Scientist: The target is the transcriptional regulator MraZ from Bacteroidales: MASFIGDYTCKADSKCRVVVPASFRRVMVASQQTFFVLRKNVFGKCIDMYPLQEWENMIAGVRARLNLFDPKHAAFFREFCRGTQEVEMDTNGRILLPRKMLDEIGIDKEMVLAAQDSMIQVWDARVYEEVAISGEELGMMAEEIFKN

The starting minibinder is: SIEAYADDPDPAVRLYVRIYRRFKAAAARTRDPEEREVLRQILQAMELFFRYQRRSGRSRRGRSLQYRAFLSAIQNLLRRQGLYSLIRVMLSN

Colleague: All structures and outcomes here are computed predictions, not measurements, and real binding may differ.

Scientist: In the binder's third helix, Leu71 rests against target Phe43. Is Leu71Trp worth making?

Colleague: Probably not; binding is predicted to fall sharply, so the starting design remains the parent, the best so far. The variant has no reliable placement on the target. Tryptophan's double ring may be too bulky for the space leucine fills.

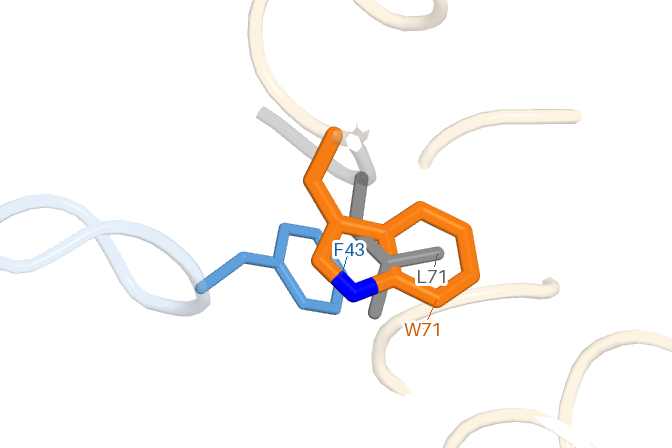
Leu71Trp is overlaid on the parent's pose, with the old side chain gray, the new one orange and target Phe43 blue. These views use one predicted model apiece and draw its polar contacts as dashes; the text follows the consensus of the predictions, so the two can differ.

Scientist: Met90, in the binder's fourth helix, also lies against target Phe43. What's the likely effect of Met90Ala?

Colleague: Likely a loss in binding, so Met90 stays. The bound arrangement becomes uncertain, but alanine presumably leaves part of that aromatic ring uncovered.

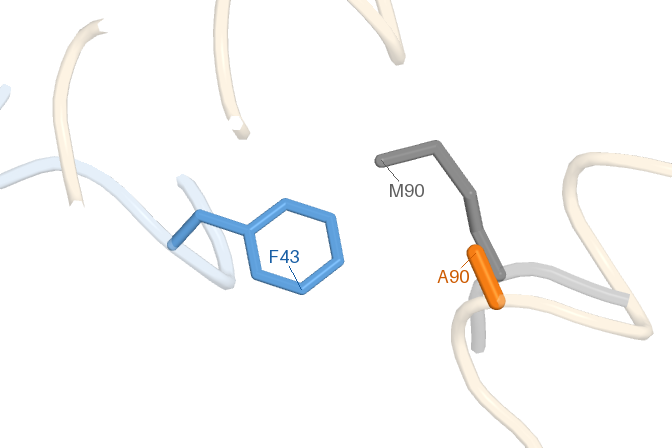
Met90Ala is shown beside target Phe43.

Scientist: Gln44, in the binder's second helix, only grazes target Asn148. What's the predicted effect of Gln44Phe?

Colleague: Neutral, and the parent is unchanged. The phenylalanine finds no lasting partner, which suggests this position is peripheral. Elsewhere, binder Asn76 meets target Gln116, while binder Gln66 loses its hydrogen bond to the backbone of target Ala132.

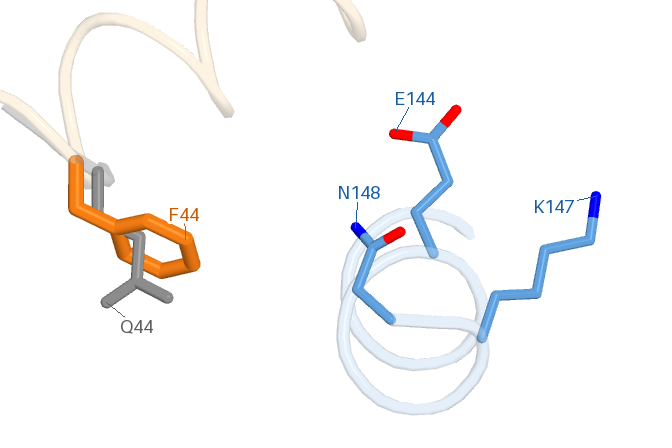
Gln44Phe is shown with target Glu144, Lys147 and Asn148.

Scientist: Arg79, in the binder's third helix, forms a salt bridge with target Glu54, leans on Met58, and hydrogen-bonds to Ser118 and the Gln116 backbone. With Arg79Ala, would binding get stronger?

Colleague: No, it is predicted to weaken, so Arg79 stays. No dependable complex emerges. Alanine has neither the charge nor the reach for those interactions, which probably explains the loss.

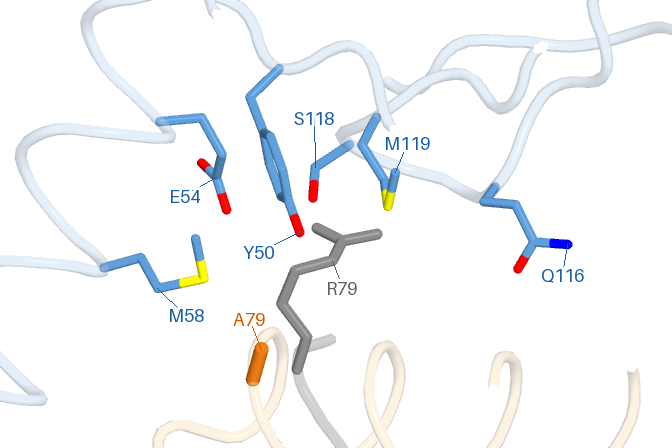
Arg79Ala is shown with target Glu54, Met58, Gln116 and Ser118.

Scientist: Next along the binder, Arg80 sits against target Asp117. Is Arg80His worthwhile?

Colleague: Probably not; binding is expected to drop, and Arg80 is kept. The variant's position is unclear. Histidine is shorter and mostly uncharged, so it may suit an acidic neighbour less well.

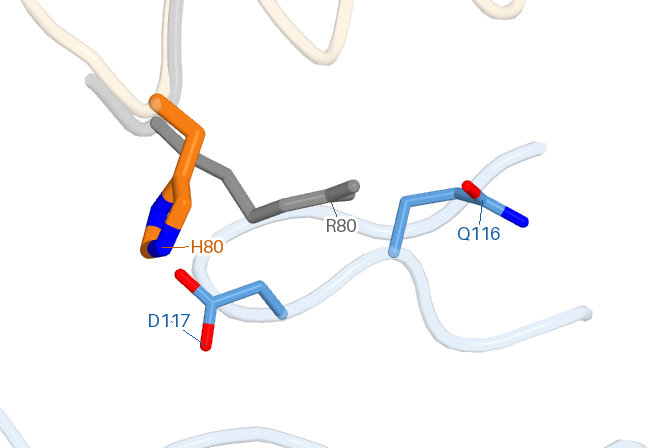
Arg80His is shown beside target Gln116 and Asp117.

Scientist: Early in the binder's third helix, Arg61 makes a salt bridge with target Glu130. What is Arg61Met likely to do?

Colleague: It likely causes a large loss in binding, so the parent stands. The variant cannot be placed with confidence. Methionine keeps much of the length but none of the charge, suggesting that this parent benefits from a charged or polar residue here.

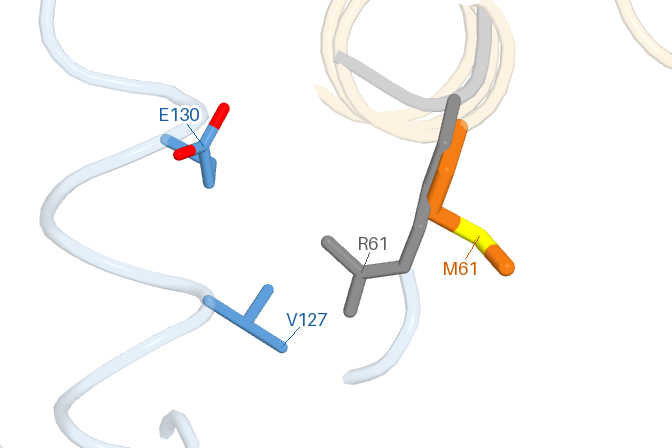
Arg61Met is shown with target Val127 and Glu130.

Scientist: Midway along that helix, binder Ser72 lightly brushes target Asn41, Phe43, Gly44, Gln121 and Trp123. How is Ser72Met predicted to affect binding?

Colleague: Negatively, so serine stays. There is no trustworthy arrangement to inspect, but serine appears closely surrounded, and methionine may crowd its neighbours.

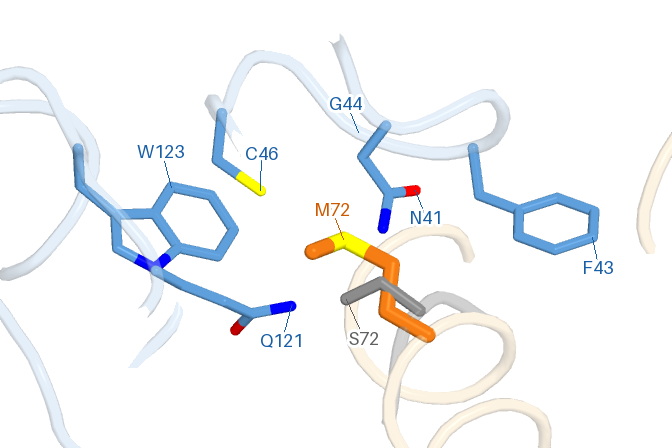
Ser72Met is shown among target Asn41, Phe43, Gly44, Gln121 and Trp123.

Scientist: On the same helix, binder Gln66 hydrogen-bonds to the backbone of target Glu130, Val131 and Ala132, and rests on Val131. Would Gln66Arg strengthen binding?

Colleague: Yes, it is predicted to, and this variant becomes the parent. Arg66 keeps those contacts, apart from the hydrogen bond to Val131, and adds a salt bridge with target Glu137. The gain plausibly comes from pairing with that acid while still donating hydrogen bonds to the backbone.

Its neighbours adjust too. Binder Arg58 takes over the salt bridge to target Glu130 from binder Arg61, which now lies near the like charge of target Lys45. Binder Phe49 and Leu65 lose touch with target Met141 and Glu130, respectively.

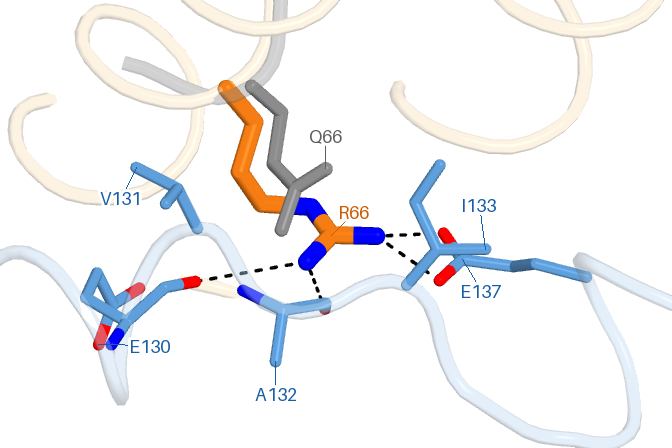
Gln66Arg is shown with target Glu130, Val131, Ala132 and Glu137.

Scientist: In this parent, binder Arg79 still engages target Glu54, Met58, Gln116 and Ser118. Is Arg79Ala worth it here?

Colleague: Probably not; binding is predicted to fall, and Arg79 is retained. Alanine only skims target Met58, and the missing polar contacts are the likely cost. Binder Arg88 gains a hydrogen bond to target His73, and binder Arg61 moves away from target Lys45, but binder Arg58 loses its bridge to target Glu130.

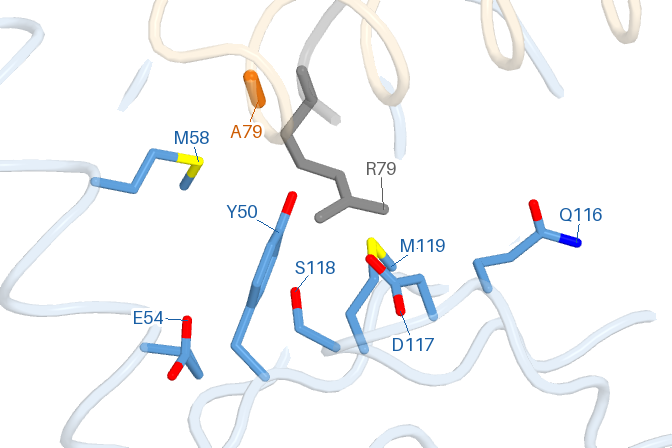
Arg79Ala is shown among target Glu54, Met58, Gln116, Asp117 and Ser118.

Scientist: Ala69, in the binder's third helix, nestles against target Trp123 and Val131. What's the likely effect of Ala69Leu?

Colleague: Likely a steep loss in binding, so alanine stays. No convincing bound arrangement remains. The helix probably lies so close to the target here that a methyl group fits and leucine does not.

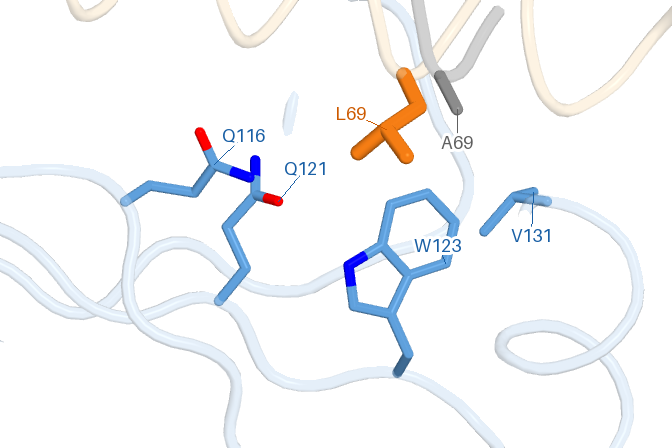
Ala69Leu is shown with target Gln116, Gln121, Trp123 and Val131.

Scientist: Back to binder Arg79 and its target partners Glu54, Met58, Gln116 and Ser118. What's the expected effect of Arg79Lys?

Colleague: Negative, so the parent keeps arginine. Lysine still touches target Met58 and hydrogen-bonds to target Tyr50, but makes none of arginine's polar contacts. Binder Arg58 also loses its bridge to target Glu130, and binder Arg68 leaves target Phe43. Positive charge alone seems insufficient; arginine's longer reach and forked tip can serve several partners at once.

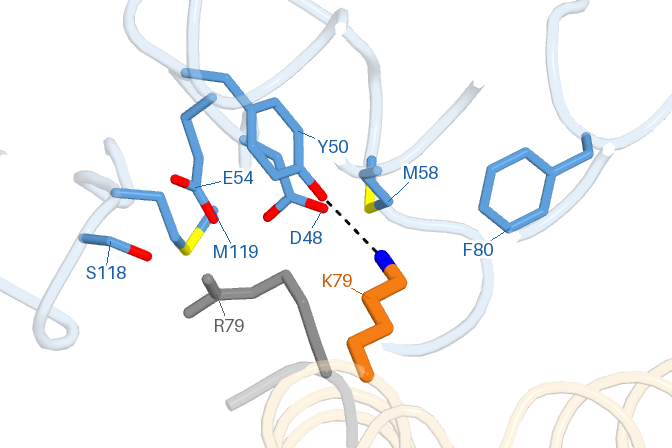
Arg79Lys is shown with target Tyr50, Glu54, Met58 and Ser118.

Scientist: Binder Ser72 still makes only glancing contact with target Asn41, Phe43, Gly44, Gln121 and Trp123. If the binder carried Ser72Pro, would it bind more strongly?

Colleague: No, weaker binding is predicted, and Ser72 remains. Proline presses against target Asn41, Phe43 and Gly44, and binder Gln75 gains a hydrogen bond to that asparagine. Binder Arg68 and Arg61 draw away from target Phe43 and Lys45, respectively. Proline lacks the backbone hydrogen that a helix relies on, so distortion may outweigh the added contact.

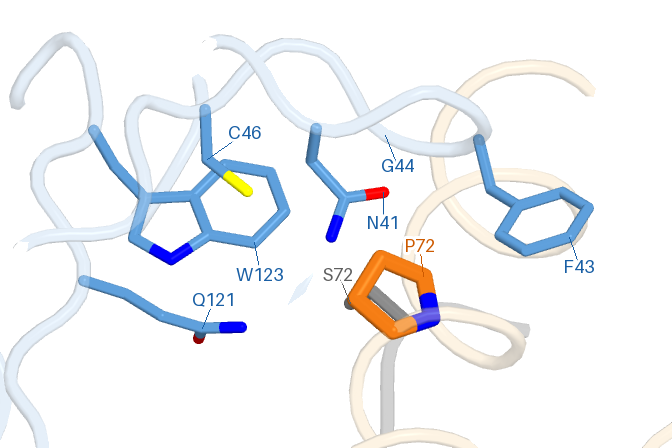
Ser72Pro is shown beside target Asn41, Phe43 and Gly44.

Scientist: At that same serine, with the same light contacts, is Ser72Gln worth making?

Colleague: Probably not; predicted binding falls a long way, and the parent is unchanged. The variant has no reliable placement. Since polar glutamine and nonpolar methionine both fare poorly, size looks like the problem.

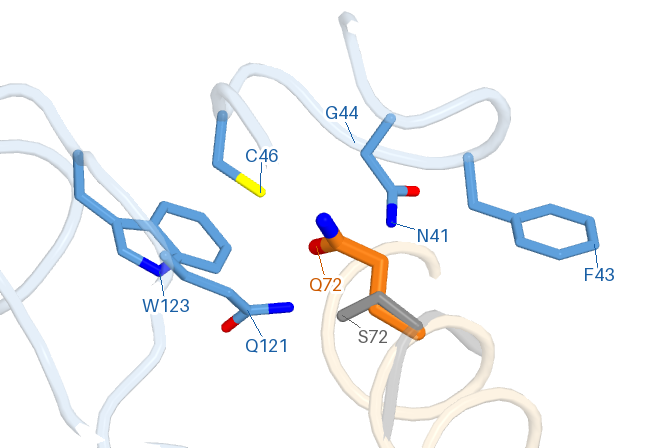
Ser72Gln is shown among target Asn41, Phe43, Gly44, Gln121 and Trp123.

Scientist: Ala45, in the binder's second helix, has no consistent contact with the target. What's the likely result of Ala45Leu?

Colleague: Likely a gain in binding, so it joins Gln66Arg in the parent. Leucine reaches target Ile145, and binder Phe70 now meets target Ile133. The longer side chain probably extends the nonpolar contact with the target's helix across a gap that alanine cannot span.

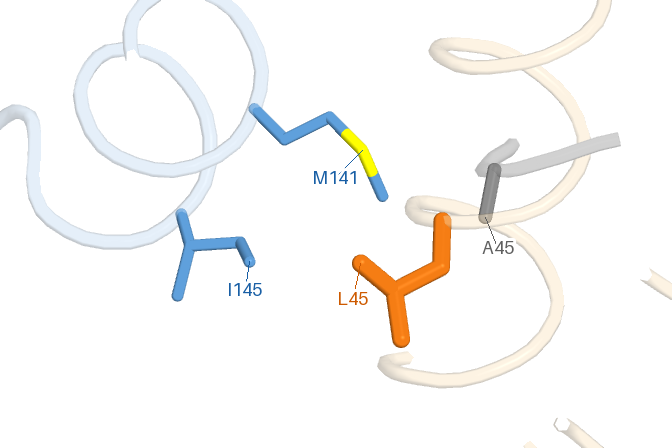
Ala45Leu is shown with target Met141 and Ile145.

Scientist: With Leu45 in place, binder Arg79 still contacts target Glu54, Met58, Gln116 and Ser118. What's the predicted effect of Arg79Ala now?

Colleague: Negative, and strongly so, which leaves the parent as it is. Alanine retains just a faint touch on target Met58. Farther away, binder Arg58 loses a hydrogen bond to the backbone of target Glu130, and binder Leu65 and Phe70 part from target Lys45 and Ile133. Arg79 may therefore help seat the whole binder.

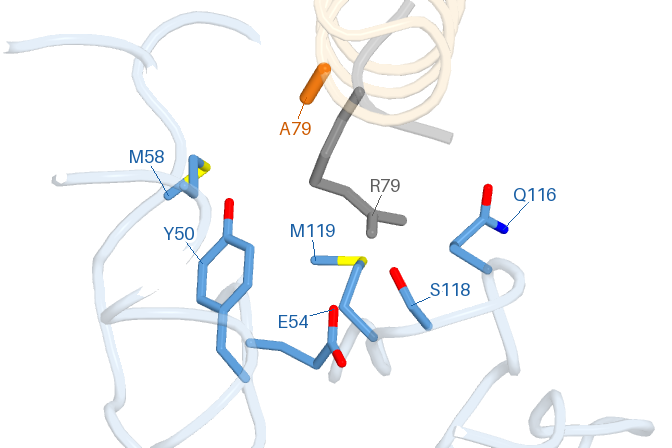
Arg79Ala is shown with target Tyr50, Glu54, Met58, Gln116 and Ser118.

Scientist: Tyr84, in the binder's fourth helix, lies across target Met58, Gly61 and Val62. Would Tyr84Ser make binding stronger?

Colleague: No, it is expected to be much weaker, so Tyr84 stays. Serine merely grazes target Arg65. Glycine leaves a shallow hollow on the target's helix, which a broad ring can probably cover and serine cannot.

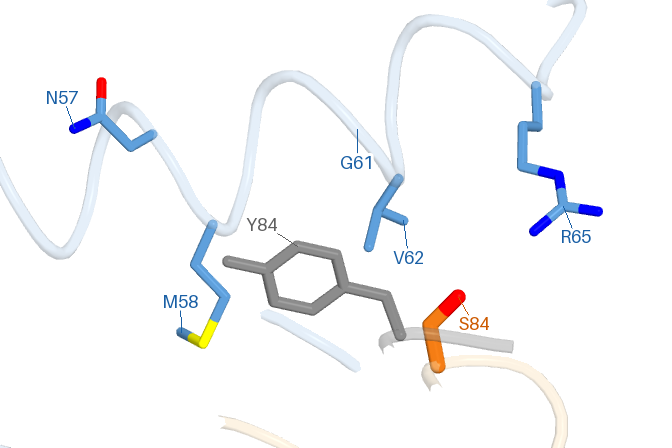
Tyr84Ser is shown with target Met58, Gly61, Val62 and Arg65.

Scientist: One turn along, binder Arg88 rests against target Leu66. Is Arg88Ile worth it?

Colleague: Probably, yes. A large gain in binding is predicted, and the substitution is kept. Isoleucine fits against target Val62, Arg65, Leu66 and Phe76. That mostly nonpolar patch likely prefers a compact hydrophobic side chain, and removing a positive charge near target Arg65 may help. Binder Tyr84 now also contacts that arginine, binder Phe49 meets target Ile133, and binder Gln75 hydrogen-bonds to target Asn41.

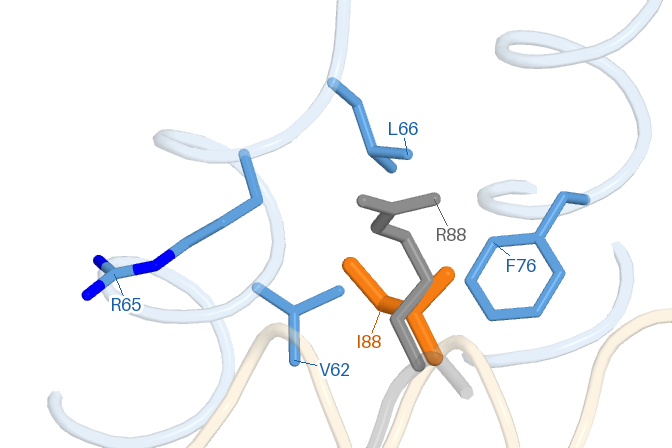
Arg88Ile is shown with target Val62, Arg65, Leu66 and Phe76.

Scientist: Which variant ranks highest overall?

Colleague: The one carrying Gln66Arg, Ala45Leu and Arg88Ile, which is predicted to bind far better than the starting design and has a confidently modelled interface. Its sequence is: SIEAYADDPDPAVRLYVRIYRRFKAAAARTRDPEEREVLRQILQLMELFFRYQRRSGRSRRGRSLRYRAFLSAIQNLLRRQGLYSLIIVMLSN

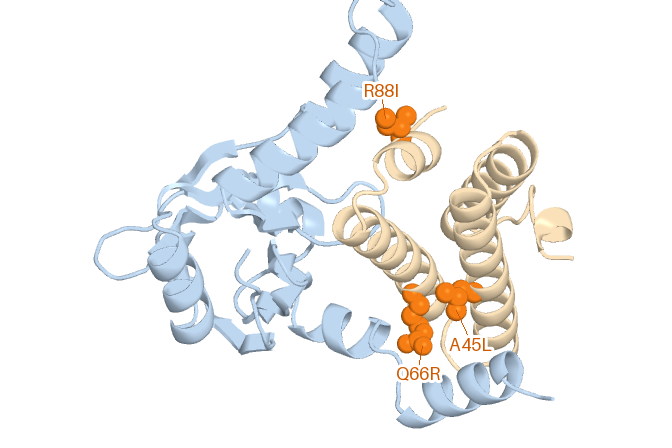
The whole complex is shown with the target pale blue, the binder pale orange, and binder Leu45, Arg66 and Ile88 as orange spheres.

Scientist: So what does this target want from a binder?

Colleague: The predictions favor nonpolar cover in three places. Target Phe43 is surrounded by binder Leu15, Ile19, Leu71, Met90 and Leu91. The target patch from Met58 to Leu66, together with Phe76, suits a broad ring at binder position 84 and a compact hydrophobe at 88. The target helix bearing Met141 and Ile145 meets binder Leu48, Phe49 and Tyr52. Leucine is also favored at binder position 45, although its own contact is not evident in the final complex.

For polar contacts, they favor arginine at binder position 79, facing target Glu54 and Ser118, and at 66, facing target Glu137 and nearby backbone. The binder's arginines at 61 and 80 also outrank their replacements, though the final contacts don't explain the preference at 61.

Binder positions 69 and 72 are best kept small. The predictions argue against bulk at either, proline at 72, tryptophan at 71, trimming Tyr84 or Met90, and exchanging Arg79 even for lysine.